# Antibody Fv variants against an SCP2 domain-containing protein

The target was an SCP2 domain-containing protein from Planctomycetota: MAYIRMNERPEIPDYITHTEYFNHLLKDRVNNSPISKIPNLSAIIQFEITDRGKGIWYVVVENGFVTEVTKEMLEKPTCVFILDSDTFLSILRREITPQKAFFKGKVTIKGNMLLALKMNILVEYM

The starting Fv, with heavy (HC) and light (LC) chains each numbered sequentially, was: VH: QVQLVQSGAEVKKPGASVKVSCKASGYTSTVKTYHWVRQAPGQGLEWMGYIIPKQGITKYNEKFRGKATMTSDTSASTAYMELSSLRSDDTAVYYCARMGDDSISLEYWGQGTTVTVSS VL: DIVMTQSPSTLSASVGDRVTITCKASQDVGNYLAWYQQKPGKAPKLLISDATTLQSGVPSRFSGSGSGTEFTLTISSLQPDDFATYFCQQINILTSTFGQGTKLEIK

In silico complex, binder last:
Amino acid sequence: MAYIRMNERPEIPDYITHTEYFNHLLKDRVNNSPISKIPNLSAIIQFEITDRGKGIWYVVVENGFVTEVTKEMLEKPTCVFILDSDTFLSILRREITPQKAFFKGKVTIKGNMLLALKMNILVEYM
Amino acid sequence: QVQLVQSGAEVKKPGASVKVSCKASGYTSTVKTYHWVRQAPGQGLEWMGYIIPKQGITKYNEKFRGKATMTSDTSASTAYMELSSLRSDDTAVYYCARMGDDSISLEYWGQGTTVTVSS
Amino acid sequence: DIVMTQSPSTLSASVGDRVTITCKASQDVGNYLAWYQQKPGKAPKLLISDATTLQSGVPSRFSGSGSGTEFTLTISSLQPDDFATYFCQQINILTSTFGQGTKLEIK
């Protein structure tokens, strides 16, 4: 049996767009590995990117696994993150922490704030 | 470099209210969030909450919800904290504070405003 | 709520001593932990951010270590200016908690 390293977080290329990230890097990891620190989480997480090919992506988590990444509208997201592309990519590259970005007013958060506390865990996975 | 200047000391009777101001000046930072911290006489520091004026967001320590009301005037670079229905155990020094550019820790502090509530 | 417990509550020491103050969190706070110094009648002063990062203008005899639930502030060679009360603090988007404080007194 061949083993494929499908659960390791990929490096975030310098050239990547947020669209390529959602549609490829994250989407290719669907059902591959759990978000280990929150194995019982079920939530619909909406990301709204406000510029540079703006759009809305939904990340569906079921029992700690990302089970879907889609642009198709899902109703009643558990938590919504609104931010520009540069801020999103900077957070993914760990150039700024999600909490620092929030307090600088670079991220708007709507919905379940208890889930939003897990931003660092989400960034570590993503 | 950010400087935070708070309004002067207040002496109040029980049942009154008080509004403390915190004016920011100096080198511009992209950070707009204000925190409020109280310190009762001889006691430690107690976080009261924060306000993010740009986002219109407030978050209160549940202990102070209903007691404290945080507001801001972005055009005046000023944050406010109002305490209602004052009691003697509201006697304390009240600080405003802001984060710096490098972390979420509270780098800039106002000088504090002493509120004394006595009959 | 996250409880931050400092030890010791009071510490007597002499100039030149190595001093260690511990802060324990009731939950994992990552590295979002700050240390402050406060002298009587004055606002707190930030010494250490992000558990280990020394703030500009703070003497190098101060250092911070730890992550998760256990954190330490160390003063390698105590100076007269260091007699003060020290607080740790955690901050997240929902809440913040200070430790109860450690009063460092001259012996």

All structures and binding outcomes described here were predicted, with no experimental measurements behind them.

## HC K32->N

HC K32, in CDR-H1, only grazed target F103. Against the starting sequence, the K32->N variant won on predicted affinity and became the parent sequence. The asparagine lightly touched target F103 and K104. Removing a positive charge near that lysine may have eased repulsion.

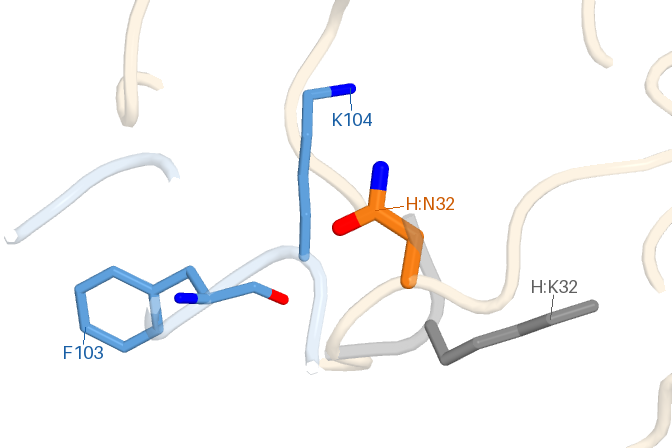
HC K32->N beside target F103 and K104, with the old side chain gray, the new one orange and target residues blue. These views use one predicted model apiece and draw its polar contacts as dashes; the description keeps to bonds found in a majority of the models.

## HC Y27->F / HC Y50->R / LC L94->I

HC Y27 (CDR-H1) made no lasting contact, HC Y50 (CDR-H2) lay against target F102 and F103, and LC L94 (CDR-L3) met target M113, L114 and L117. Together, the changes left predicted binding about level and were not kept. HC F27 remained uninvolved and LC I94 retained leucine's hydrophobic partners, while HC R50 held target F102 but lost F103.

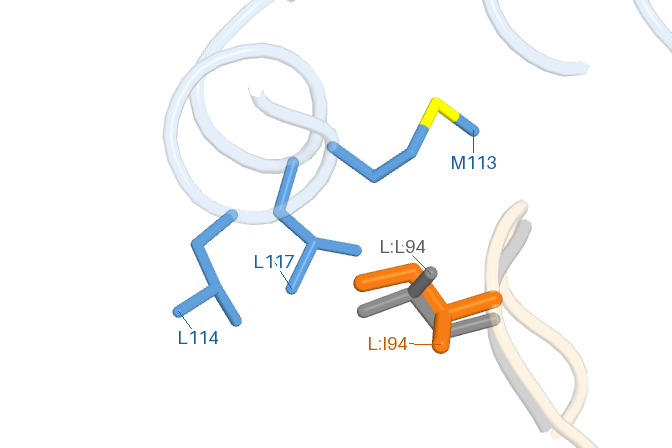
LC L94->I with target M113, L114 and L117.

## HC V31->G

HC V31, in CDR-H1, made marginal contact with target K104. In the V31->G variant, the modelled interaction was strengthened, and the change was carried forward. Glycine only skimmed target F103, K104 and G105, but neighbouring HC N32 gained a hydrogen bond to K104. A smaller, more flexible residue probably let the loop settle more favourably.

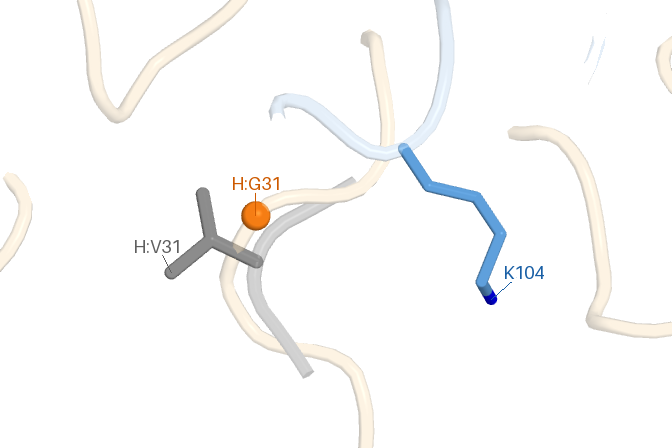
HC V31->G with target K104.

## LC N92->M

LC N92, in CDR-L3, rested against target L117. With methionine introduced, the computed verdict for binding was impairment, so asparagine stayed. Methionine merely brushed target F103 and L117, and adjacent LC I93 lost contact with target M113 and A116. The longer side chain may have disturbed the loop's fit to this hydrophobic patch.

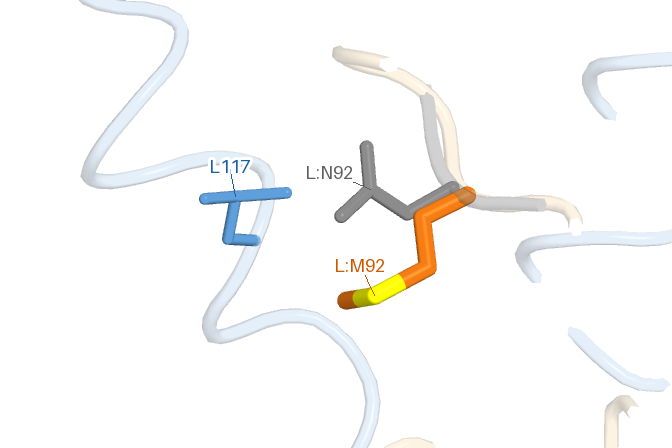
LC N92->M with target L117.

## LC Y32->F

LC Y32, in CDR-L1, lay against target Q99 and hydrogen-bonded to it. The Y32->F variant tied with the parent sequence on predicted affinity and was not adopted. Phenylalanine preserved the packing without the bond, suggesting that the hydroxyl added little.

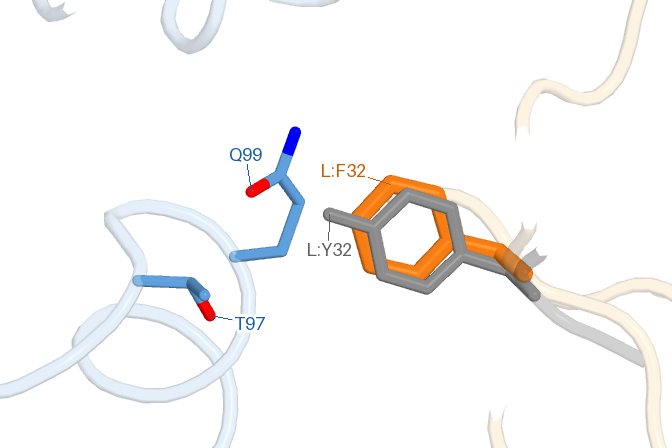
LC Y32->F with target T97 and Q99.

## LC Y32->E

The same tyrosine, with its ring and hydroxyl on target Q99, was next changed to glutamate. This pushed predicted binding in neither direction, and tyrosine remained. Glutamate hydrogen-bonded to Q99 without the packing, so the ring also appeared dispensable.

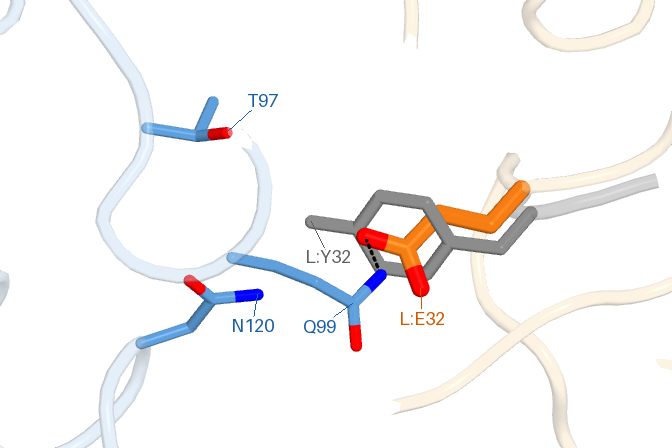
LC Y32->E with target T97, Q99 and N120.

## HC I104->L

HC I104, in CDR-H3, sat against the helical target residues K100 and F103. In the I104->L variant, the predicted interaction was greatly weakened, and the change was dropped. Leucine kept both partners and added target Q99, while HC N32 lost its bond to target K104. These contacts hardly explained so large a loss, although isoleucine's β-branched shape may have mattered.

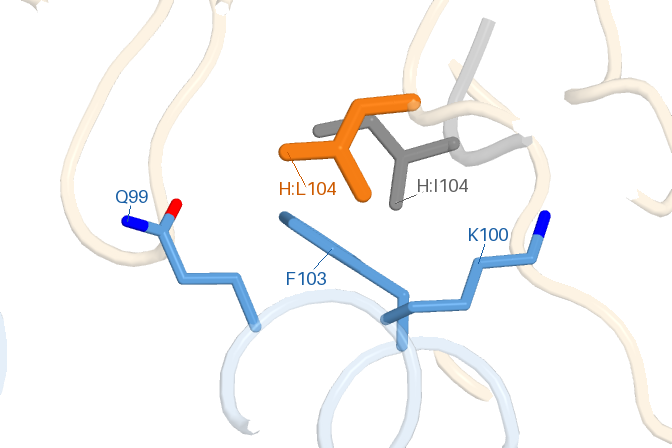
HC I104->L with target Q99, K100 and F103.

## HC I104->H

Histidine then replaced the isoleucine that lay on target K100 and F103. The predicted result was impaired binding, and the parent sequence stood. Histidine hydrogen-bonded to target T97 and packed against T97, Q99 and K100, but left F103. Backbone hydrogen bonds rearranged nearby, and HC N32 and M99 lost contacts with target K104. New polar bonds apparently could not replace the original hydrophobic fit.

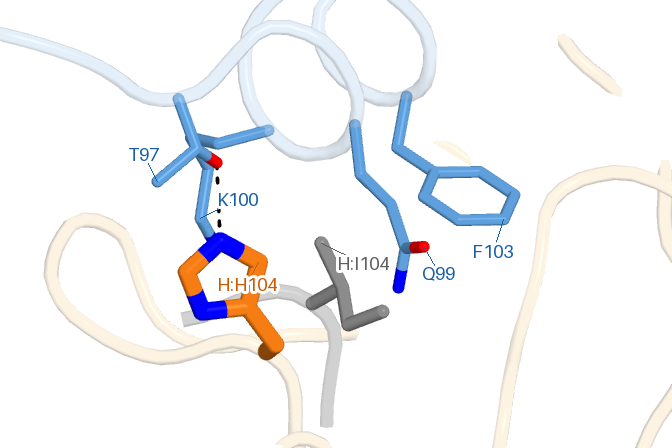
HC I104->H with target T97, Q99, K100 and F103.

## HC I52->Q / HC D101->T / HC I104->L

HC I52 (CDR-H2) contacted target F102, and HC I104 contacted target K100 and F103. HC D101 (CDR-H3) formed a salt bridge with target K104 and bonded to K100 through its own backbone. Against the parent sequence, this variant lost heavily on predicted affinity and was discarded.

HC Q52 kept target F102 and added a hydrogen bond to its backbone, and HC L104 again reached target Q99. However, the salt bridge disappeared, as did hydrogen bonds from HC N32, T33 and Q55. The leucine change, very costly alone, could have accounted for much of the decline.

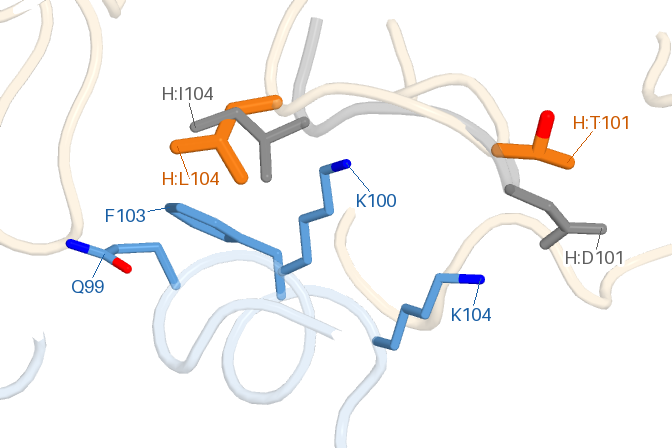
HC D101->T / HC I104->L with target Q99, K100, F103 and K104.

## HC D101->T

Here only HC D101, the partner of target K100 and K104, was changed. Threonine pushed predicted binding downward and was not retained. The backbone bond to K100 survived, but K104 lost both the salt bridge and its hydrogen bond from HC N32. A negative charge beside this lysine therefore seemed valuable.

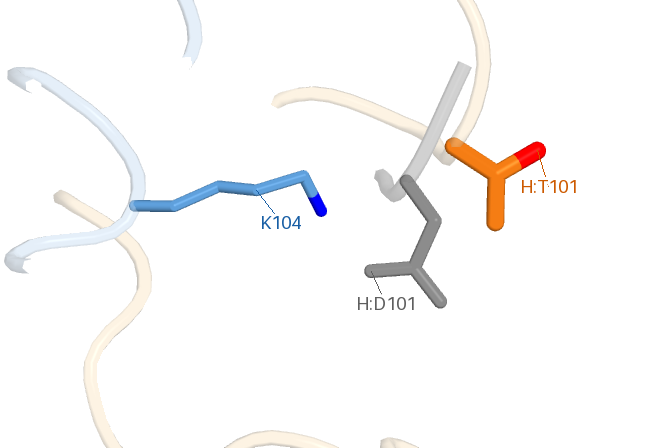
HC D101->T with target K104.

## HC D102->E

HC D102, in CDR-H3, hydrogen-bonded through its backbone to target K100. In the D102->E variant, the modelled interaction was essentially preserved, leaving the parent sequence in place. Glutamate made the same bond, which presumably depended little on side-chain length.

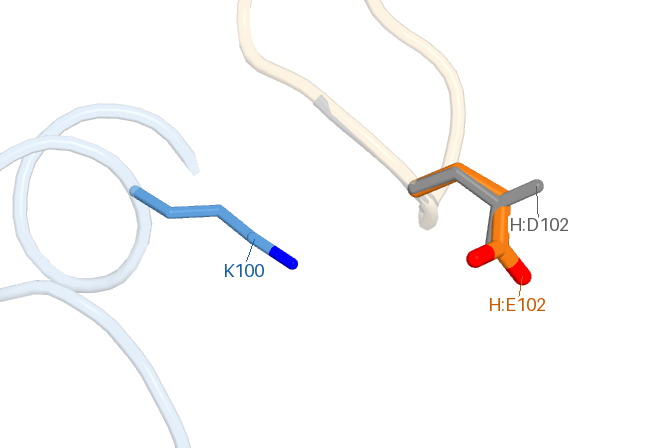
HC D102->E with target K100.

## HC G31->T / HC D101->E / LC Y32->E

HC G31 skimmed target F103 to G105, HC D101 engaged target K100 and K104, and LC Y32 bonded to target Q99. With all three changed, the computed verdict was poorer binding, and none was kept. HC T31 bonded to the backbone of target K104 and HC E101 maintained the salt bridge, but LC E32 scarcely reached Q99. HC N32 also lost its bond to K104, possibly through the loss of glycine, although that change was not tested alone.

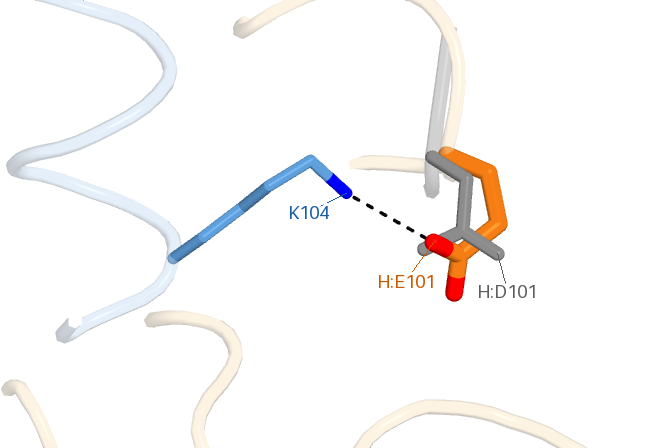
HC D101->E with target K104.

## HC Q55->N / HC I57->T / LC Y32->T

In CDR-H2, HC Q55 hydrogen-bonded to target T108 and the backbone of G105 and V107, whereas HC I57 had no persistent partner. LC Y32 engaged target Q99. The variant beat the parent sequence on predicted affinity and replaced it.

HC N55 kept only the bond to T108, HC T57 grazed target F102, and LC T32 made no stable contact. HC K54 now rested on target G105. Smaller side chains may have seated CDR-H2 better, but the contacts did not clearly explain the gain, and no single change could be credited.

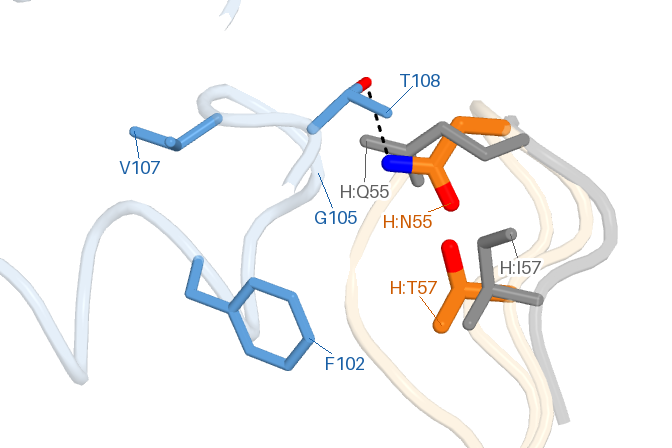
HC Q55->N / HC I57->T with target F102, G105, V107 and T108.

## HC I52->T / HC N55->Q / LC N92->Y

HC I52 lay on target F102, HC N55 bonded to target T108, and LC N92 touched target L117. Changing them drove predicted binding sharply downward, and the variant was set aside. HC T52 still met F102, HC Q55 touched T108 without bonding, and LC Y92 only brushed target Q99. LC I93 lost target F102 and F103. As with methionine, a larger residue at LC 92 may have displaced CDR-L3, though the HC changes could also have contributed.

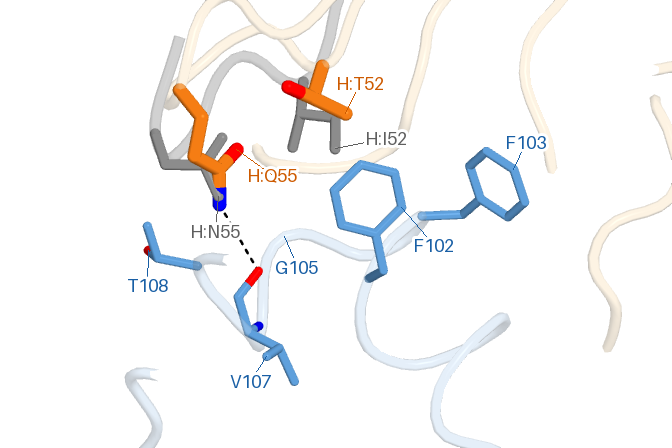
HC I52->T / HC N55->Q with target F102, F103, G105, V107 and T108.

## HC D101->E

In the parent sequence, HC D101 still formed its salt bridge with target K104. In the D101->E variant, the predicted interaction was about as strong, and aspartate was retained. Glutamate kept the bridge, and HC N32 gained packing against K104. Charge appeared to matter more here than length.

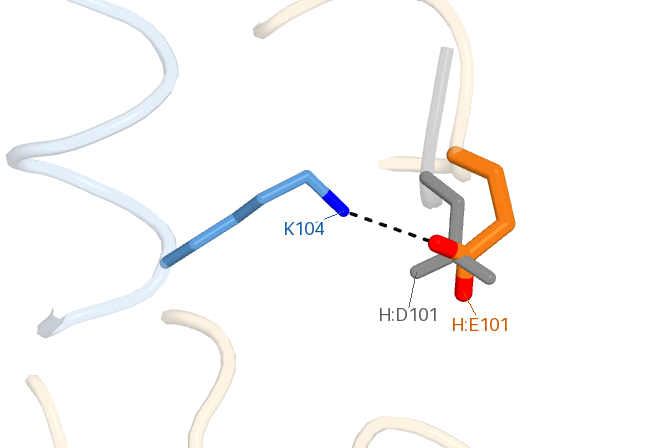
HC D101->E with target K104.

## The resulting sequence and the target's preferences

The best design combined HC V31->G / HC K32->N / HC Q55->N / HC I57->T / LC Y32->T and was predicted to bind far better than the starting Fv.

Its sequence was: VH: QVQLVQSGAEVKKPGASVKVSCKASGYTSTGNTYHWVRQAPGQGLEWMGYIIPKNGTTKYNEKFRGKATMTSDTSASTAYMELSSLRSDDTAVYYCARMGDDSISLEYWGQGTTVTVSS VL: DIVMTQSPSTLSASVGDRVTITCKASQDVGNTLAWYQQKPGKAPKLLISDATTLQSGVPSRFSGSGSGTEFTLTISSLQPDDFATYFCQQINILTSTFGQGTKLEIK

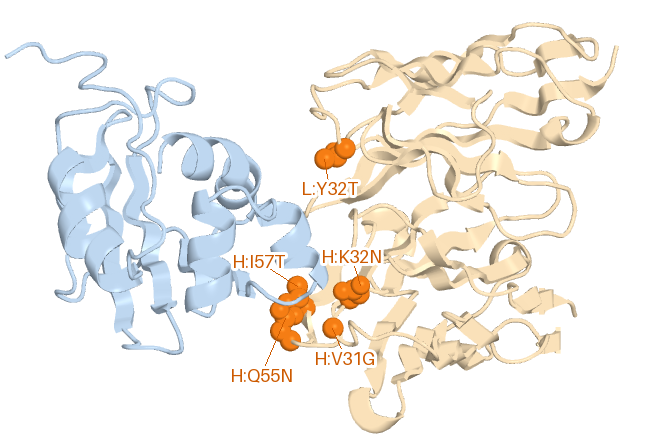
The whole final complex, with the target pale blue, the Fv pale orange and side chains differing from the start as orange spheres.

The predictions favoured hydrophobic cover for two helical patches. Target F102 and F103 were enclosed by HC T33, Y50, I52, M99 and I104 with LC I91 and I93, while LC I93 and L94 covered the patch around target M113 and L117. At the polar rim, they favoured an acidic residue at HC 101 facing target K104, glycine at HC 31 and neutral asparagine at HC 32. HC N55, bonded to target T108, was favoured as part of a set with HC T57 and LC T32.

LC 32 tolerated varied side chains, and HC 102 accepted either acid. The predictions argued against leucine or histidine in place of HC I104, against losing the charge at HC 101, and against methionine, and possibly other large residues, at LC 92.